Client: The target is a predicted ester cyclase from Staphylococcus: MKNRKELIKAFYKLIENEDYEELKTFCHDDFVFYPQIDTPYYGVEGLKVSEGKNFAAFPDFKMPVKEIILGNNNSAAVYLTFEGKHTGTPFNGVRPNGKHVRFSLMMLLKFKDNKIVEKIACRCQ

The starting nanobody is: QLQLVESGGGLVQAGGSMRLSCAASRNVDFVYMGWHRQAPGKQRELVAKIILGVTFYADSVKGRFTISRDNTKNTVYLQMNSLKVEDTAVYYCAASESGSKEYYWGQGTQVTVSS

Structure prediction before any mutation:
Amino acid sequence: MKNRKELIKAFYKLIENEDYEELKTFCHDDFVFYPQIDTPYYGVEGLKVSEGKNFAAFPDFKMPVKEIILGNNNSAAVYLTFEGKHTGTPFNGVRPNGKHVRFSLMMLLKFKDNKIVEKIACRCQ
Amino acid sequence: QLQLVESGGGLVQAGGSMRLSCAASRNVDFVYMGWHRQAPGKQRELVAKIILGVTFYADSVKGRFTISRDNTKNTVYLQMNSLKVEDTAVYYCAASESGSKEYYWGQGTQVTVSS
Repeated sequence: MKNRKELIKAFYKLIENEDYEELKTFCHDDFVFYPQIDTPYYGVEGLKVSEGKNFAAFPDFKMPVKEIILGNNNSAAVYLTFEGKHTGTPFNGVRPNGKHVRFSLMMLLKFKDNKIVEKIACRCQ
Repeated sequence: QLQLVESGGGLVQAGGSMRLSCAASRNVDFVYMGWHRQAPGKQRELVAKIILGVTFYADSVKGRFTISRDNTKNTVYLQMNSLKVEDTAVYYCAASESGSKEYYWGQGTQVTVSS
């Protein structure tokens, strides 16, 4: 028996390890990632493309999960941080400068058939 | 280098039980631990896996096999019940560790189920 919080922790650990083949185990066939409300990246392959930009800029980047809040309608909110040393490719118009970045993110997850079907990023300003 | 050593295989009658063990050569922060099998003339297939405590099973073994982990001994187990002749294969342990994209494989242990 799997609890939903453990499933979410495993999902983010697999992203951190760049294990996209095993990530498919946790994703519904209809999985979509929305880094912005109108910008879909389809399937785990789409997520890999999007997350690949982060790893290209920050080869050792991590996404520690800070808090998981389970919702009523097969949803969850995940509070996490984006952490890494900028030694790779340019990021947000900034050339690599060796500095450590650390900022917070919120993610909305939606579930179908005990698998993640949507991952929706919330950017804070 | 991380080494994985399987044990516990052998000959068993159909309907019987067997427990496989996979011991790691050092203590590591495992992300993936799993069992795969390869029958003669067939491709290697997933049997069961644990990803940070979350377990998954192939449809062909659900309800009969149980994967478990003992973090204190760096060991993963496969409890196989209600064995069928179709379960005859070489069983391989596989693992990945945190911070690495590499998978490590054991040398395998033979399981033979006789009717």

Consultant: All structures and outcomes here come from comparing computed models, and none is measured.

Client: Numbering sequentially along each chain, how do E97R and S98D in the binder's CDR3 affect it?

Consultant: It probably underperforms the start, our reference, by far. Hydrogen bonds from S98 to target K13, and from the backbones of E97 and G99 to target N17, disappear. R97 finds no steady partner and D98 only grazes target N17. Neither change can be blamed alone.

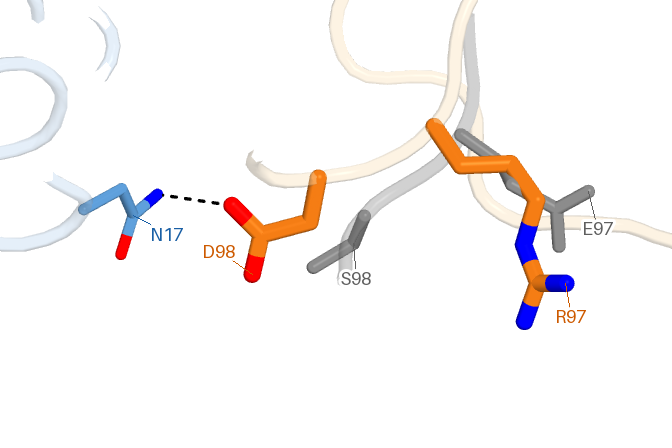
E97R and S98D near target N17, with the old binder laid onto the new pose, old side chains gray, new ones orange and target residues blue. These views use one predicted model apiece and draw its polar contacts as dashes; the text counts only contacts that most of the models share.

Client: In what direction would S98D with T55P in CDR2 move binding?

Consultant: Sharply downward, in the prediction. No reliable pose emerges. T55 has no steady target contact, so proline may be distorting the backbone, though its effect isn't isolated.

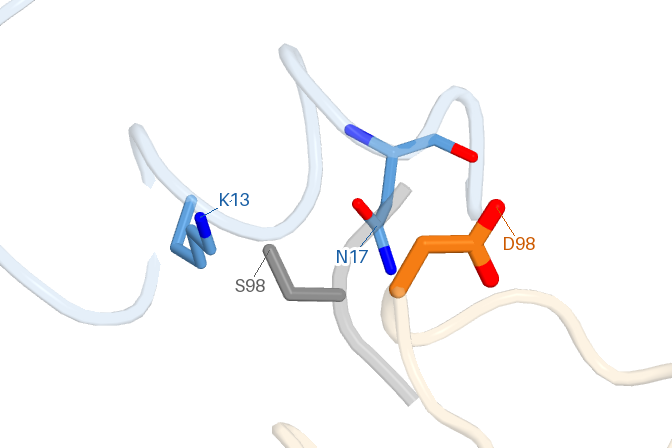
S98D near target K13 and N17, with the variant laid onto the earlier pose.

Client: What is the net effect of G53A in CDR2 and S96K in CDR3?

Consultant: A predicted gain in binding, making this the reference. Both positions previously lack steady contacts. Now A53 rests against target E6, and K96 forms salt bridges with target D19 and E22, while binder K101 shifts from target E18 to D19. Lysine suits that acidic patch, but either change could supply the gain.

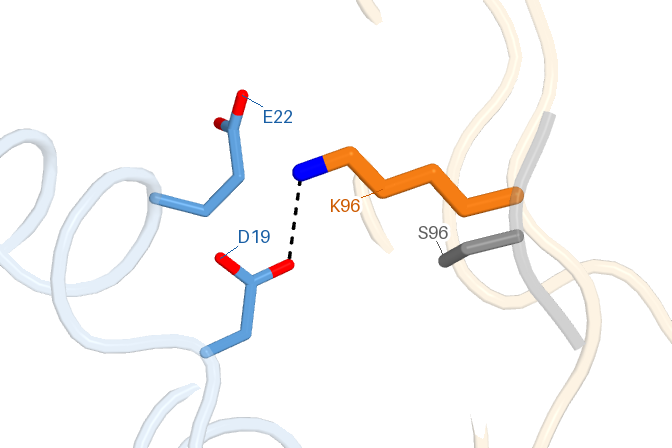
S96K with target D19 and E22.

Client: How does Y32K in CDR1 with K49R in CDR2 stack up?

Consultant: Far behind on predicted binding, with no dependable pose. In the reference, Y32 lies against target E22, while K49 pairs with that glutamate and hydrogen-bonds to target T25. Positive charge alone seems insufficient to replace that fit.

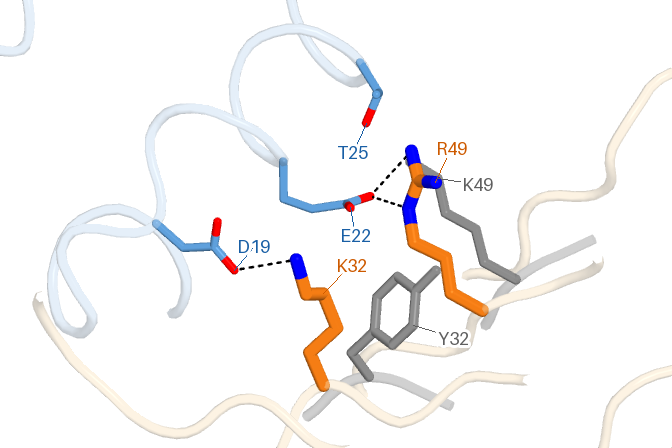
Y32K and K49R with target D19, E22 and T25.

Client: Do G99Y and S100Y in CDR3 gain or lose affinity?

Consultant: They are expected to lose a great deal. Y99 keeps the backbone bond to target N17 and adds contacts with target E16, but Y100 finds no steady partner and binder I51 leaves target E22. Two bulky rings may strain the loop; the contacts hardly explain so large a loss.

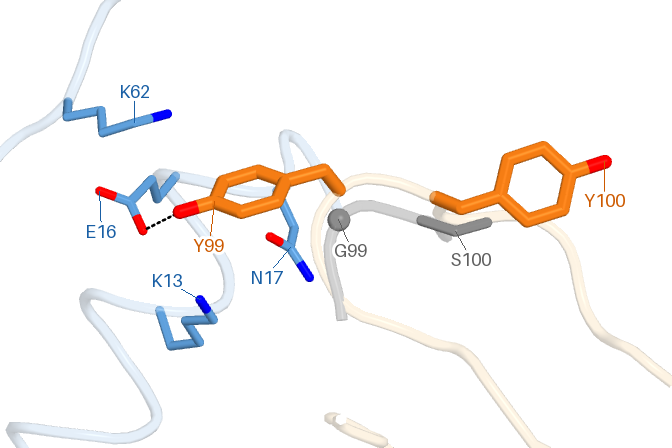
G99Y and S100Y with target K13, E16, N17 and K62.

Client: Tell me whether K96S with E102K, both in CDR3, loses or gains affinity.

Consultant: Neither, by prediction. The salt bridges to target D19 and E22 go, and position 102 stays unengaged. New backbone bonds from binder E97 and S100 to target N17 may compensate, so K96 looks dispensable here, although the reference keeps it.

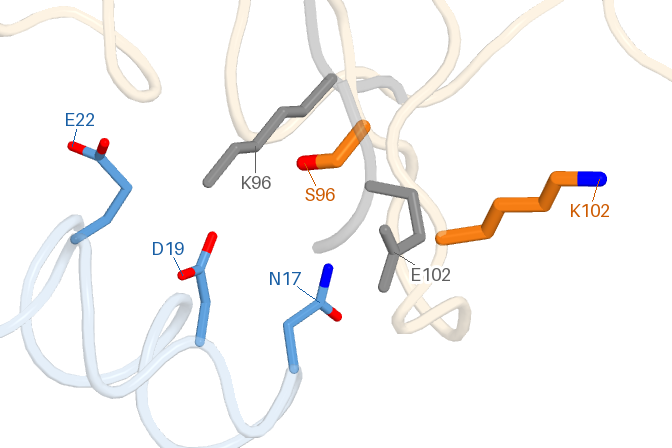
K96S and E102K with target N17, D19 and E22.

Client: How do I51H in CDR2 and K96Y affect the binder?

Consultant: It probably falls far short of the reference, and its placement is uncertain. I51 normally nestles against target L14, E22 and F26, a largely hydrophobic spot that polar histidine may fit poorly. Tyrosine also removes K96's charge and adds bulk.

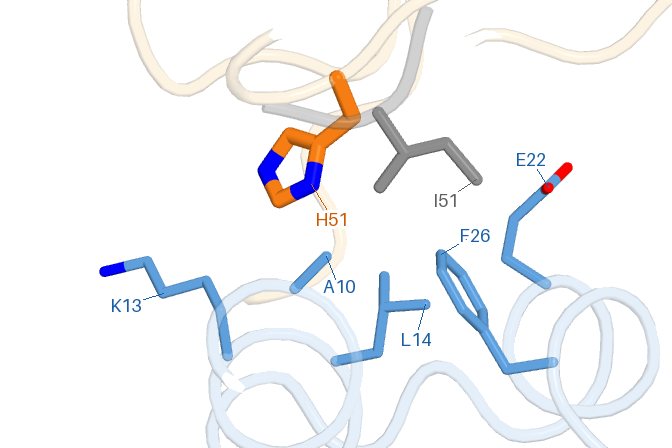
I51H near target L14, E22 and F26, with the variant laid onto the earlier pose.

Client: Which way would V28A in CDR1 with E102K move binding?

Consultant: It is predicted to stay put. Neither position holds a steady target contact before or after. Binder K101 adds a hydrogen bond to the backbone of target E18 without evident benefit, and the reference stands.

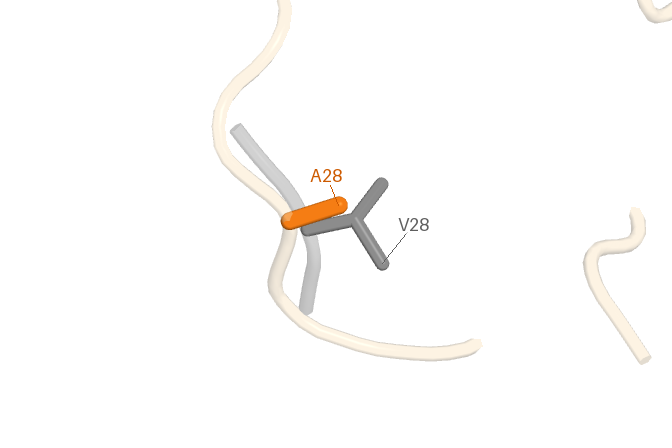
V28A, with no target residue close enough to draw.

Client: What is the net effect of Y32R with L52S in CDR2?

Consultant: A large predicted loss, without a trustworthy pose. L52 ordinarily leans on A10 and K13 in a target helix. Serine offers much less nonpolar surface, and the same step removes the ring beside target E22, so either could be responsible.

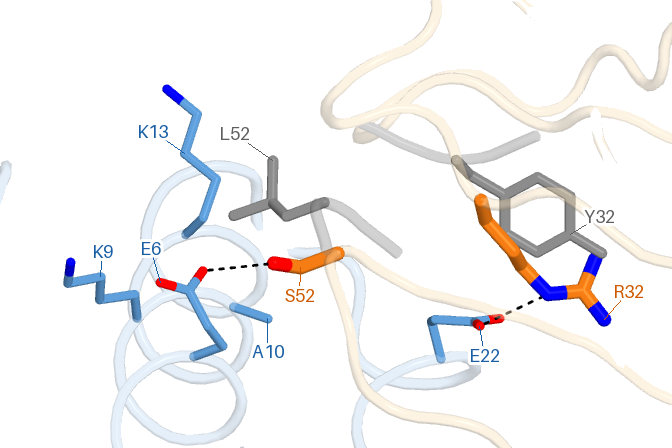
Y32R and L52S with target A10, K13 and E22.

Client: How does L52D with G99S compare?

Consultant: Far behind the reference, as modelled. D52 still touches target A10 and K13, even forming a salt bridge with the lysine. However, binder S98 loses its bond to that lysine, and S99 lacks glycine's backbone bond to target N17. Partly burying a charge may be costly, or the loop may need glycine's flexibility.

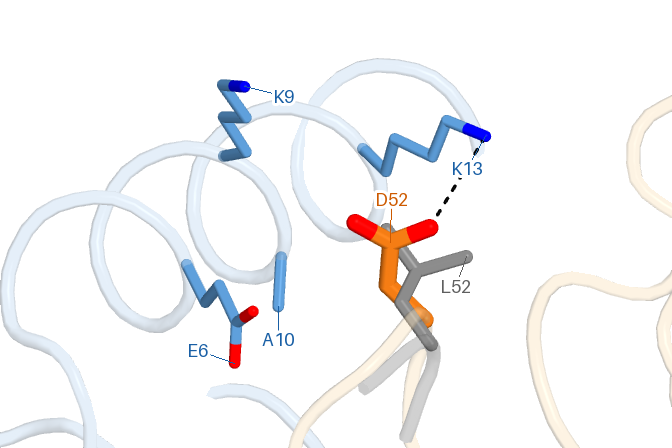
L52D with target E6, K9, A10 and K13.

Client: Does V28A with S98D gain or lose affinity?

Consultant: It gains predicted affinity, and both changes enter the reference. Where S98 only hydrogen-bonds to target K13, D98 lies against it, forms a salt bridge and also hydrogen-bonds to target N17. A28 remains unengaged, so aspartate is the likelier cause. Its earlier failures involve different companion changes and a binder lacking A53 and K96.

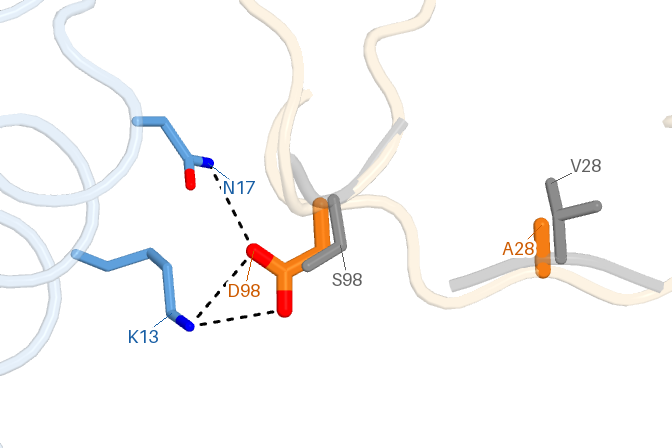
V28A and S98D with target K13 and N17.

Client: Is affinity lost or gained with F56Y in CDR2 and D98S?

Consultant: Lost, the prediction says. Serine retains only a hydrogen bond to target K13. F56 touches target T25 and F26, whereas the more polar Y56 keeps only the threonine, and binder I51 leaves target E22. Both changes may contribute.

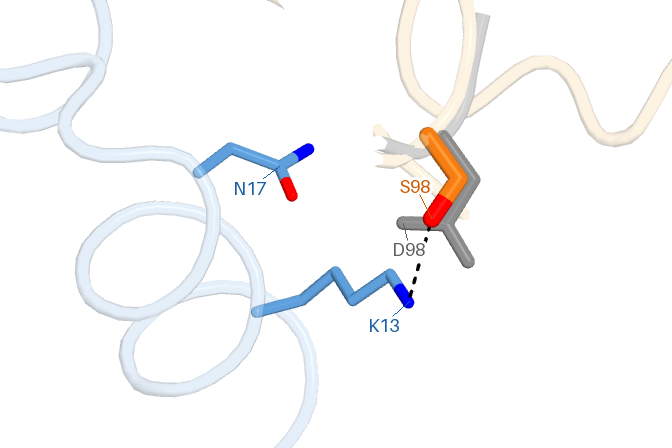
D98S with target K13 and N17.

Client: How do S100Q and Y103F in CDR3 affect the binder?

Consultant: It probably matches the reference, which stays. Position 100 only skims the target either way. Phenylalanine lacks the hydroxyl for Y103's hydrogen bond to target E22, suggesting that bond matters little.

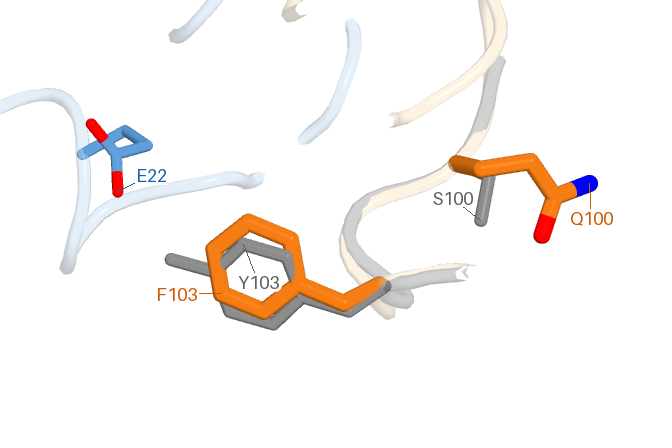
S100Q and Y103F with target E22.

Client: In what direction, if any, would A53S and F56I move binding?

Consultant: No shift is predicted, and neither is kept. S53 trades packing against target E6 for a hydrogen bond to it. I56 preserves the contacts with target T25 and F26, so hydrophobic character may matter more than a ring.

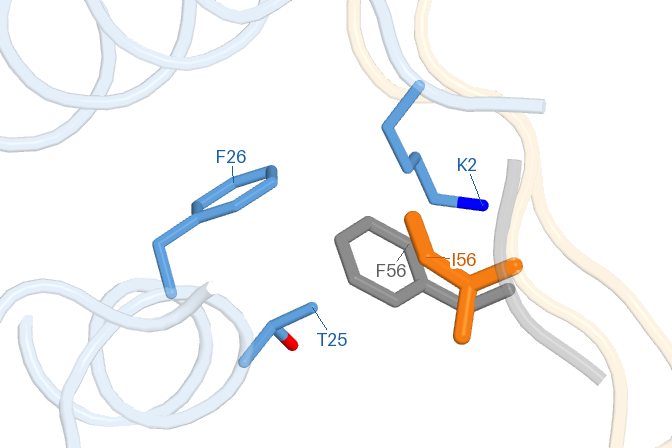
F56I with target K2, T25 and F26.

Client: What do Y32H and L52W do on balance?

Consultant: They bring a large computed loss, with no convincing pose. Tryptophan may be too big for leucine's place against target A10 and K13, or histidine may poorly replace tyrosine against target E22.

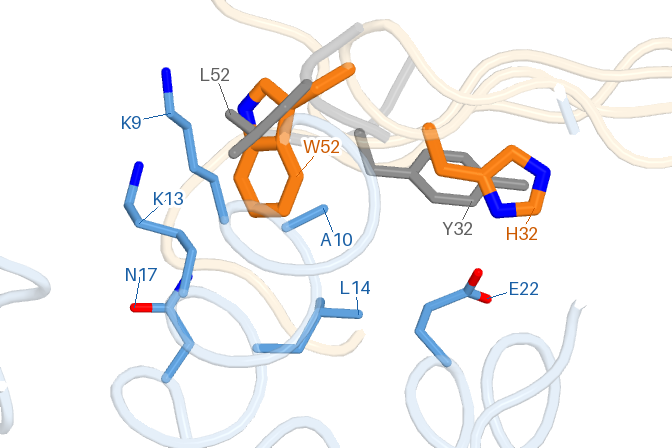
Y32H and L52W with target A10, K13 and E22.

Client: How does D98S with S100K stack up?

Consultant: Behind the reference in predicted binding. The salt bridge to target K13 and D98's bond to target N17 vanish, K100 finds no steady partner, and binder K101 leaves target D19. A second loss involving this reversal supports aspartate's value without isolating it.

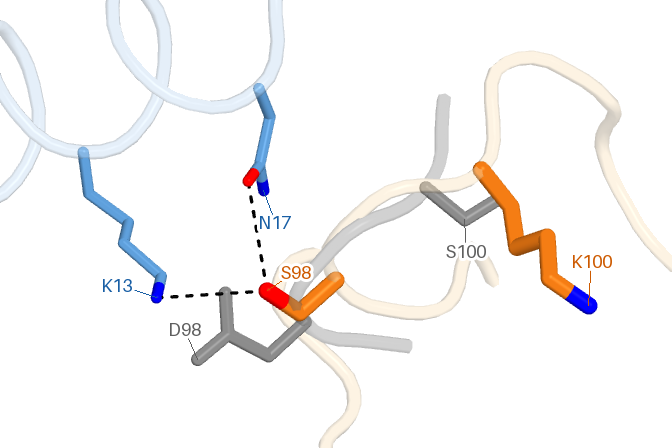
D98S and S100K with target K13 and N17.

Client: Does I51V with F56Y gain or lose affinity?

Consultant: It is expected to lose affinity. V51 still meets target L14, E22 and F26, and Y56 still meets target T25 and F26, so the contacts don't explain it. Smaller valine may fit more loosely, or tyrosine's hydroxyl may be unwelcome.

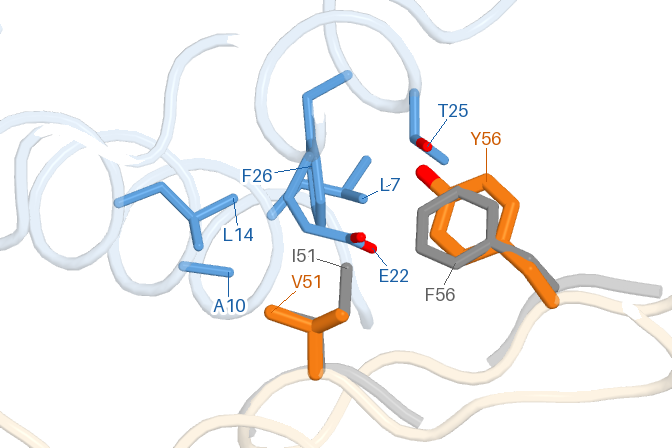
I51V and F56Y with target L14, E22, T25 and F26.

Client: Which design is best overall?

Consultant: The one carrying V28A, G53A, S96K and S98D, with a confidently modelled interface and far better predicted binding than the start: QLQLVESGGGLVQAGGSMRLSCAASRNADFVYMGWHRQAPGKQRELVAKIILAVTFYADSVKGRFTISRDNTKNTVYLQMNSLKVEDTAVYYCAAKEDGSKEYYWGQGTQVTVSS

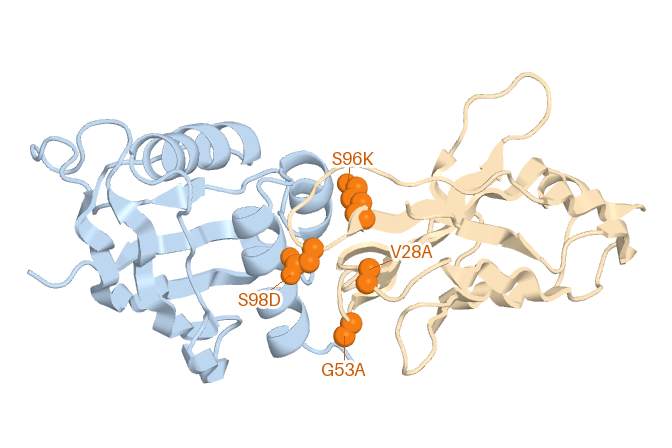
The final complex, with the target pale blue, the binder pale orange and side chains that differ from the start as orange spheres.

Client: What does this target want from a binder?

Consultant: The predictions favor hydrophobic CDR2 side chains against its helices: I51 on target L14 and F26, L52 on target A10 and K13, V54 on target E6, L7 and F26, and phenylalanine or isoleucine at 56. Small alanine or serine suits binder position 53.

Around these, they favor complementary polar groups: D98 facing target K13 and N17, G99's backbone meeting target N17, and K49 and Y32 at target E22. Binder K96 suits target D19 and E22 but appears replaceable, while binder positions 28, 100, 102 and 103 tolerate some variation.

They discourage replacing binder Y32, I51, L52 or G99, or putting tyrosine at 56, though each warning rests on paired changes. An added salt bridge or hydrogen bond appears to be no guarantee of a gain when existing contacts are lost.